Reading a nanobody interface with a PilZ domain-containing protein

A tyrosine on a strand offers its ring for packing and its hydroxyl for hydrogen bonding, in a site that also holds a loop leucine, a tryptophan and two glutamates. The site belongs to our target, a PilZ domain-containing protein from Gammaproteobacteria, and the binder is a nanobody.

Target sequence: MKFCLALPKAERKLLTPSGTAFALTVDSNTFGYFQTGAPIQWQFTLRVTPQHYVELPDPPRVRQVKEQPDEHWLTIERVENFDGELLKQLITWSYQQAQTL

Starting binder: EVQLVESGGGLVQAGGSLRLSCVASGIPISRLAIAWYRQPPGNERDWVATIFLDTVFYADSVKGRFTVSRDNAKNTLYLQMNSLEPEDTATYYCWDILRDIWGQGTLVTVSS

In silico complex, binder last:
């Protein structure tokens, strides 16, 4: 969470009034979004490269979002257990793509 | 520029159904985080539902009765409202959360 909000012009937009889901945006474009499940754990969804979209899935931990397959979104089911250094690299790429939209 | 236009409102008997449409222009609807809100006469806007990507969130008061769906080819968001009650009477709006853009609203009246 803190890493995302430290990026230039990054904002948090609530998707639900209760704050159980929110989008991370730059210039009104989403580079990631969080949602919580029951029990409390955070799913994090972001855009990735086409190569990562095919190589990183590891169901159920990392799954493809199929609703917009050409946009290459992946969901990390328990983001707190994910490799932190890789995650920062992925977030940075997604953020850079959102800036160019 | 993003624009949202709601339609499909009208008068319906309690227990009936309606489907509302929200047509987006200026951006593919698949890129939007869109919410349905409603404003009962003389009251504030209440959250109904939000859709983004593969996930839909619903207010407790409408779960099981209302369904959100999207048709990307028509750039349209739908709100299917079933088992309508007089308490569902309101002007219904769609809202682009990320850009803070609202549609003009469509009135739904549910009579007993």
């Amino acid at each position: 969470m803190k890493f995302c909000l430290a990026l230039p012009k990054a904002e948090r937009k609530l998707l639900t009034p209760s704050g159980t889901a929110f989008a991370l945006t730059v210039d009104s474009n989403t580079f990631g979004y969080f949602q919580t499940g029951a029990p409390i754990q955070w799913q994090f969804t972001l855009r990735v490269t086409p190569q990562h979209y095919v190589e990183l899935p590891d169901p159920p931990r990392v799954r493809q979002v199929k609703e917009q397959p050409d946009e290459h979104w992946l969901t990390i089911e328990r983001v707190e257990n994910f490799d932190g250094e890789l995650l920062k690299q992925l977030i940075t790429w997604s953020y850079q793509q959102a800036q160019t939209l | 520029e993003v624009q949202l236009v709601e339609s499909g409102g009208g008068l319906v008997q309690a227990g009936g159904s309606l489907r509302l449409s929200c047509v987006a222009s200026g951006i593919p609807i698949s890129r939007l985080a869109i919410a349905w809100y409603r404003q009962p006469p003389g009251n504030e806007r209440d959250w109904v539902a939000t859709i983004f990507l593969d996930t839909v969130f619903y207010a407790d008061s409408v779960k099981g009765r209302f369904t959100v769906s999207r048709d990307n080819a028509k750039n349209t968001l739908y709100l299917q409202m079933n088992s309508l009650e007089p308490e569902d009477t309101a002007t219904y709006y769609c809202w682009d959360i990320l850009r803070d853009i609202w549609g003009q609203g469509t009135l739904v009246t549910v009579s007993s």

All structures and changes in binding here are computed, not measured. Residues are numbered sequentially along each chain, not by an antibody scheme. Each mutant makes changes to the parent, the best binder so far.

1. Problem: Would F52L with L98D make the binder better? Solution: Probably not; it looks far worse. In the parent, F52 in CDR2 rests against the target's L15, T30 and Y33, and L98 in CDR3 against its K13. The mutant cannot be placed reliably, so contacts cannot say which change is responsible.

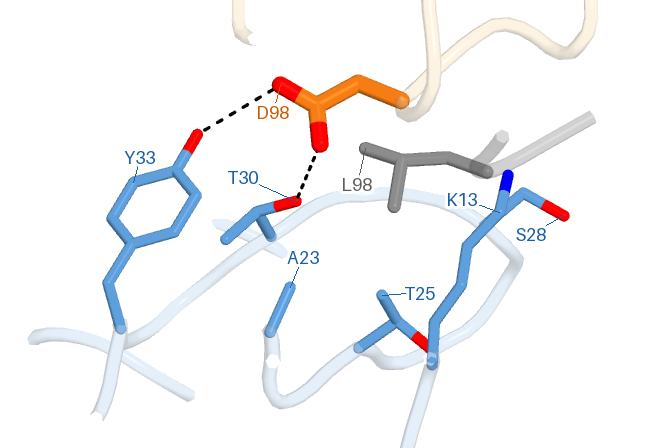
L98D near target K13, T25 and S28, with the old side chain gray, the new one orange and target residues blue. Here and below, any dashes link polar atoms that lie close in one sampled model; only those that persist from model to model count as bonds in the text.

2. Problem: Is the binder improved by S30F with L98P? Solution: It appears so, and both changes carry forward. In CDR1, F30 keeps serine's contact with target Q68 and also reaches E71. P98 trades target K13 and a backbone hydrogen bond to S28 for packing against T25 and S28. Either new fit could supply the gain.

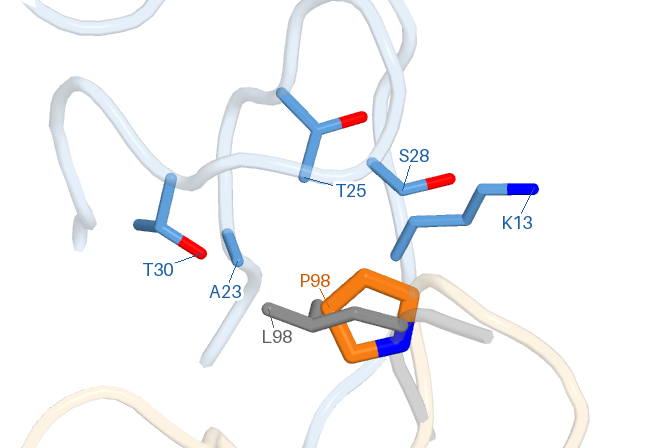
L98P beside target K13, T25 and S28.

3. Problem: True or false: F30T with F52I weakens the binder. Solution: False; predicted binding barely shifts, and the parent stays. The new threonine hydrogen-bonds to target E71. I52 keeps target Y33 and exchanges T30 and W73 for L15 and Q35, suggesting that this branched hydrophobe can stand in for the ring.

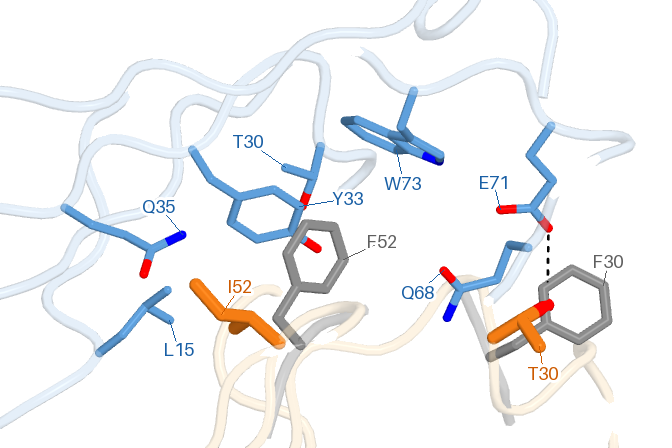
F52I and F30T among target L15, Y33, Q35 and E71.

4. Problem: Would F30L with R99A make the binder better? Solution: Probably not; it looks unchanged. L30 still meets target Q68, while A99 in CDR3 gives up arginine's hydrogen bonds to target S28 and N29. Those bonds may add little, since water can also satisfy such polar groups.

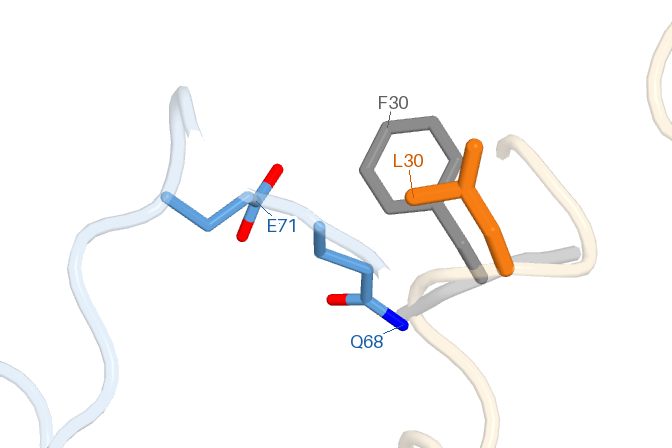
F30L beside target Q68 and E71.

5. Problem: Is the binder improved by F30V with T55I? Solution: It appears not; little changes. V30 stays against target Q68. In CDR2, I55 replaces a hydrogen bond to target Y33 with packing against Q35, perhaps an even trade.

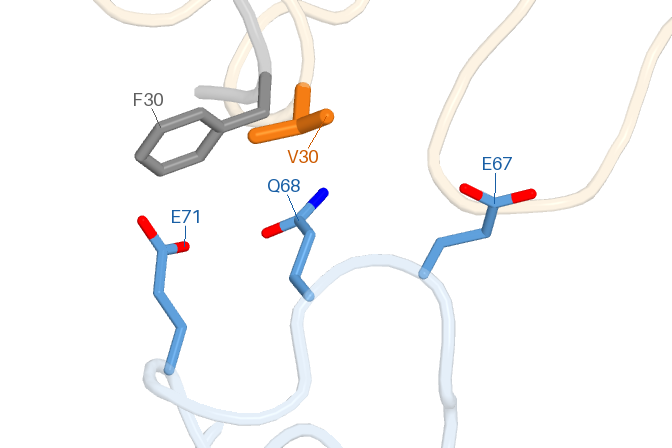
F30V near target E67, Q68 and E71.

6. Problem: True or false: F30L with F57W weakens the binder. Solution: False; modelled binding holds about level. In CDR2, W57 keeps target T16, A21 and Q35, reaches L15 and Y33, and hydrogen-bonds to Q35, while L30 loses target E71. The larger ring's extra reach brings this pair no evident benefit.

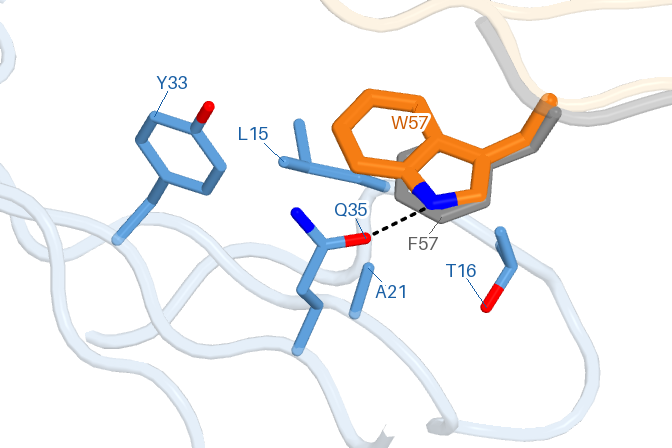
F57W among target L15, T16, A21, Y33 and Q35.

7. Problem: Would I29S with F30D make the binder better? Solution: Probably, yes, and this mutant becomes the parent. Neither new CDR1 residue touches the target steadily, and the ring's packing against target Q68 and E71 is gone. Elsewhere, binder R31 settles against target E71, and binder F52 moves from target T30 and W73 toward L15 and A21. The benefit may be indirect, as contacts at the changed positions do not explain it.

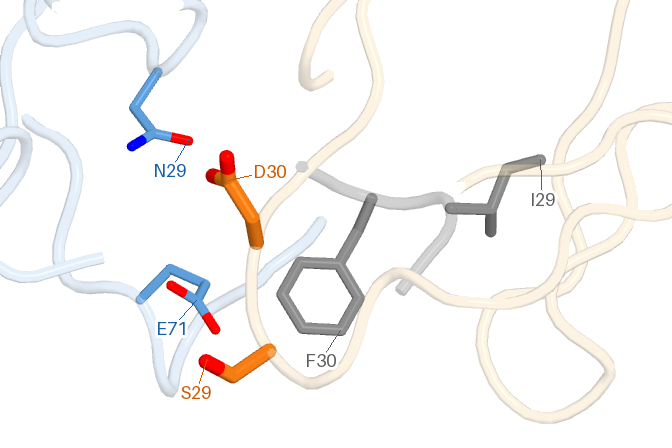
F30D and I29S near target N29 and E71, with the parent laid onto the mutant's pose.

8. Problem: Is the binder improved by L53I with D54R? Solution: It appears not; predicted binding worsens. L53 in CDR2 nestles among target Y33, T45, V65 and W73, whereas isoleucine, branching closer to the backbone, keeps only V65. R54 gains a salt bridge to target E67, apparently too little to repay the lost packing.

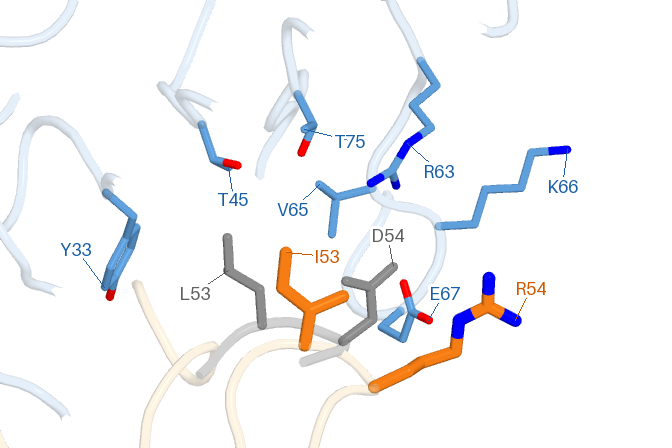
L53I and D54R among target Y33, T45, V65 and E67.

9. Problem: True or false: D30F with A33I weakens the binder. Solution: False; computed binding hardly moves. F30 regains target Q68 and E71, and I33 in CDR1 meets target L15 and T30 in place of Y33. The packing seems rearranged without net gain, and neither change is kept.

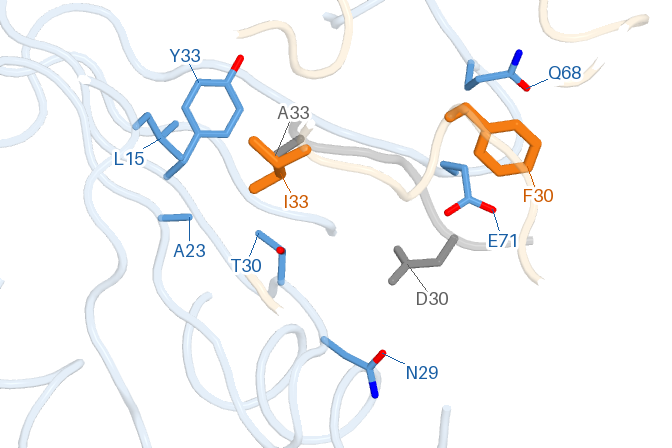
A33I and D30F among target L15, T30, Y33, Q68 and E71.

10. Problem: Would L53H with D54Q make the binder better? Solution: Probably not; it looks much worse. Q54 lies against target E67 as aspartate does, but H53 loses target Y33, T45 and W73. A polar ring probably suits this largely hydrophobic patch poorly, though its effect is not isolated.

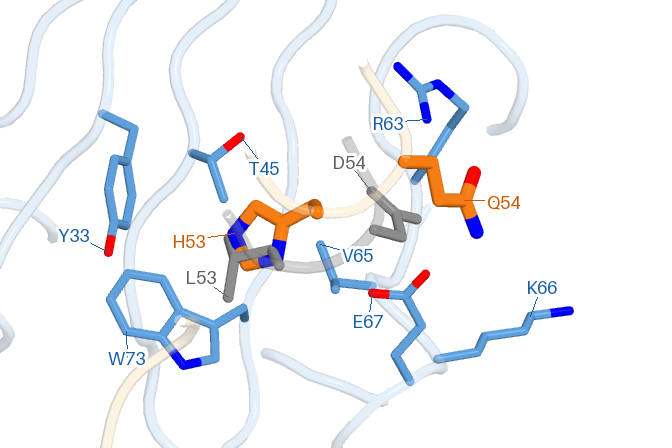
L53H and D54Q among target Y33, V65, E67 and W73.

11. Problem: Is the binder improved by T50V with F52V? Solution: It appears not; predicted binding falls sharply. T50 in CDR2 presses against target L15 and hydrogen-bonds to its backbone. Valine, similar in size but without the hydroxyl, only grazes that loop. V52 also loses target A21, so both changes may contribute.

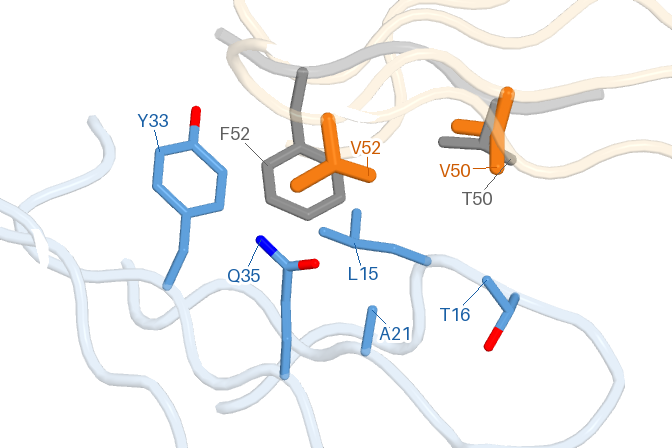
F52V and T50V beside target L15, T16, A21 and Y33.

12. Problem: True or false: D30S, A33V and P98L together weaken the binder. Solution: False; expected binding is about the same. S30 touches target Q68, V33 adds target L15, and L98 recovers target K13 and the backbone hydrogen bond to S28. These gains, with binder L53 slipping off target T45, bring no clear advantage, so the parent stays.

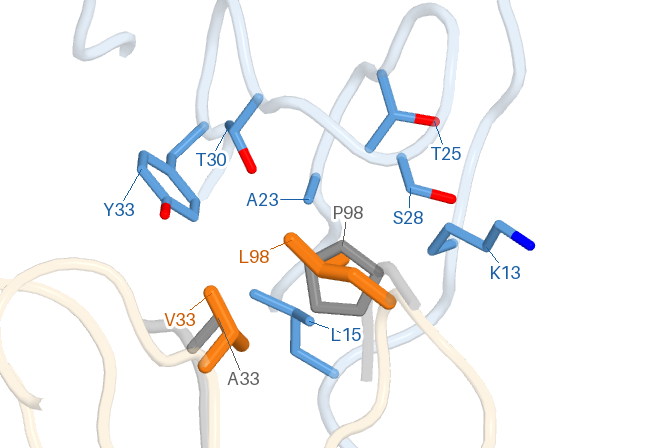
P98L and A33V among target K13, L15, S28 and Y33.

13. Problem: Would S29R with F57L make the binder better? Solution: Probably not; it looks much the same. R29 sits near the target's R47, another positive charge. L57 keeps target T16 but releases A21 and Q35, which suggests that the ring's broader coverage is dispensable.

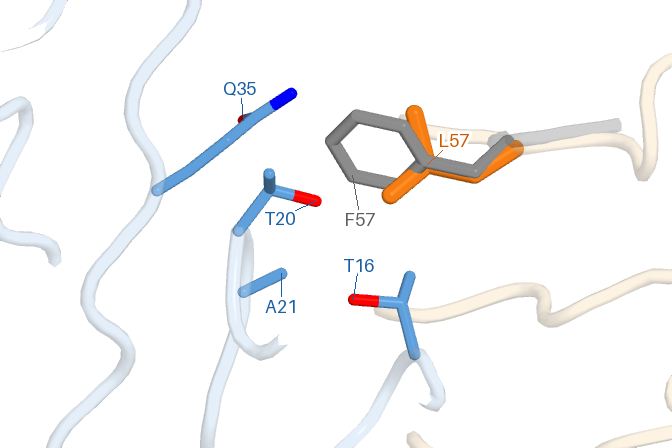
F57L beside target T16, A21 and Q35.

14. Problem: Is the binder improved by T50W with F52Y? Solution: It appears not; modelled binding is far weaker, and no dependable arrangement emerges. Both parent residues lie against target L15. Tryptophan adds bulk and removes threonine's hydroxyl, while tyrosine puts a polar tip on a packed ring. Crowding is plausible, but there are no contacts to confirm it.

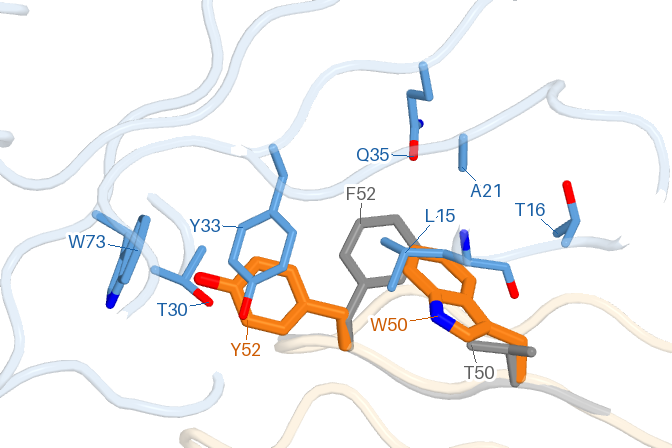
F52Y and T50W near target L15, T16 and Y33, with the mutant laid onto the parent's pose.

15. Problem: True or false: R31S with P98Y weakens the binder. Solution: True; it is predicted to be much weaker. S31 in CDR1 loses arginine's contact with the oppositely charged target E71. Y98 spreads over target K13, A23, T25 and S28 and hydrogen-bonds to T30, but the binder shifts and its L53 leaves target T45 and W73. The lost charge, the added bulk or both may unseat it.

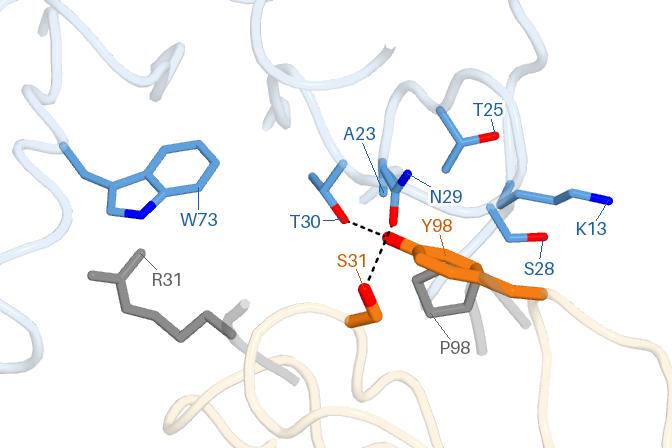
P98Y and R31S with target K13, T25, S28, T30 and W73.

16. Problem: Would L53R with T55G make the binder better? Solution: Probably not; it looks worse. R53 hydrogen-bonds to target Q35, Q43, T45 and T75, but abandons Y33 and W73 and approaches the positive R63. G55 loses a faint touch on target Q35 and may loosen CDR2. Polar bonds seem a poor substitute here for packing against aromatic rings.

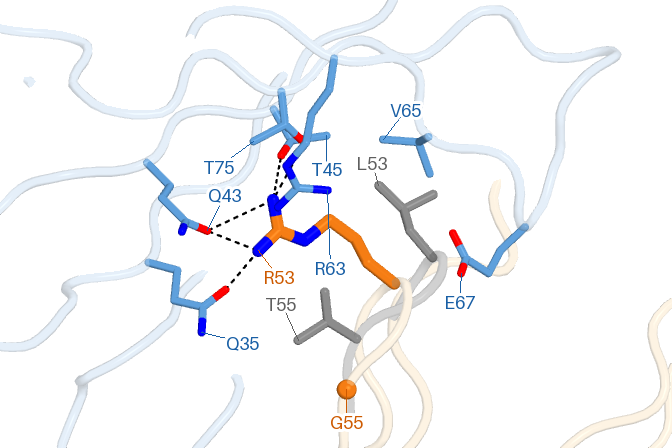
L53R and T55G among target Q35, Q43, T45, R63 and T75.

17. Problem: Is the binder improved by F52P with F57M? Solution: It appears not; computed binding drops steeply. P52 keeps target L15 and Y33 but loses A21 and Q35, and M57 also lets go of target Q35. Besides covering less surface, proline may distort the CDR2 backbone.

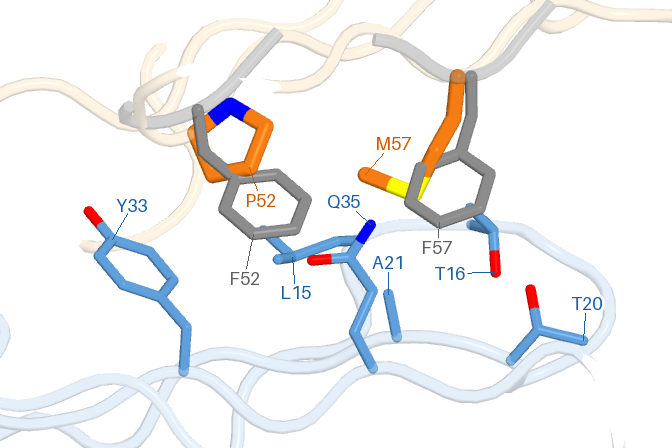
F57M and F52P among target L15, T16, A21, Y33 and Q35.

18. Problem: True or false: D30F, F57L and D100N together weaken the binder. Solution: False; it is predicted to bind more strongly, and all three carry forward. F30 regains target Q68 and E71, and L57 keeps only target T16. N100 removes a negative charge from CDR3, with no steady target contact before or after. D30F and F57L each appear earlier in mutants that look unchanged, but with other partners, so no single change earns the credit.

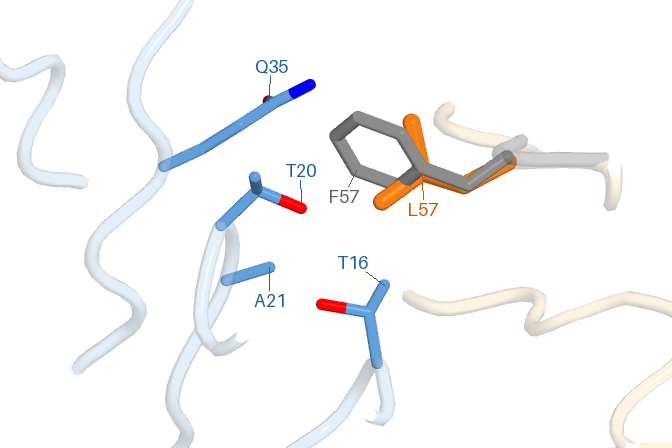
F57L near target T16, T20, A21 and Q35.

19. Problem: Would L32M with F52L make the binder better? Solution: Probably not; it looks worse. M32 in CDR1 brushes target Y33, where leucine has no steady contact, and L52 swaps target A21 for Q35. Binder F30 loses target Q68 and E71, and framework R70 loses its salt bridge to target E67, so the cost may be spread across the interface.

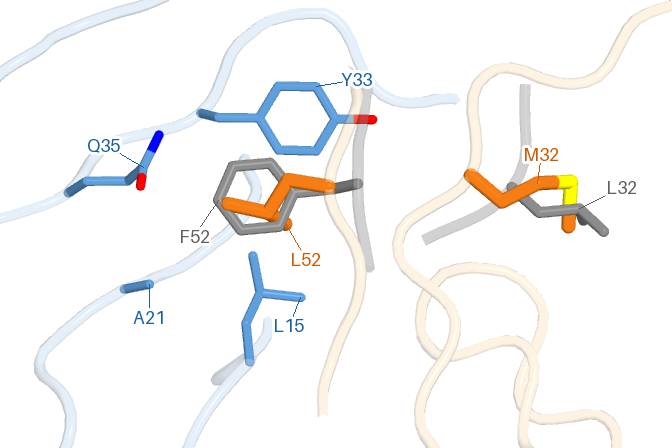
F52L and L32M among target L15, A21, Y33 and Q35.

The best design overall is mutant 18, which differs from the start by I29S, S30F, F57L, L98P and D100N. It is predicted to be far better than the start, and its interface is modelled with confidence.

Final binder: EVQLVESGGGLVQAGGSLRLSCVASGIPSFRLAIAWYRQPPGNERDWVATIFLDTVLYADSVKGRFTVSRDNAKNTLYLQMNSLEPEDTATYYCWDIPRNIWGQGTLVTVSS

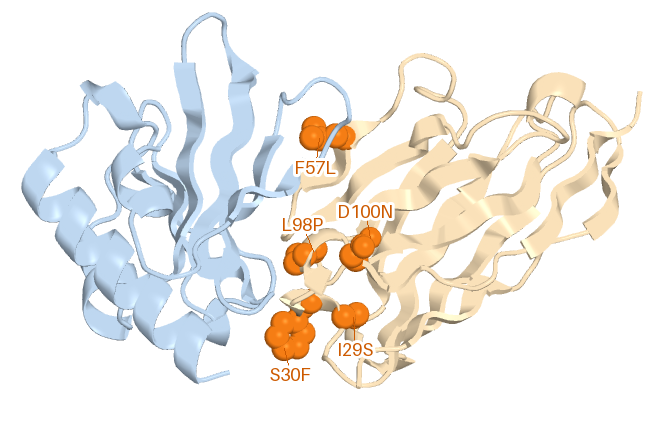
The final complex, with the target pale blue, the binder pale orange and side chains that differ from the start as orange spheres.

What does this target want? The predictions favor a CDR2 fitted closely around the target's L15, Y33 and W73. That means a small hydrogen-bonding threonine at binder position 50, phenylalanine at 52 (isoleucine appears tolerated) and leucine at 53. Around this core, they favor the binder's R31 paired with target E71, and proline or leucine at 98. In the final model, binder W47 and I97 also cover the target loop from L15 to P17, while framework R70 and N72 engage target E67. Binder position 30 accepts varied side chains, and 57 accepts leucine, phenylalanine or tryptophan.

Because every mutant combines changes, the warnings are inferences. The predictions disfavor replacing the binder's T50; leucine, valine, proline or tyrosine at 52; isoleucine or polar and charged side chains at 53; serine at 31; and aspartate or tyrosine at 98. They favor preserving the central hydrophobic fit over adding hydrogen bonds or salt bridges at its expense.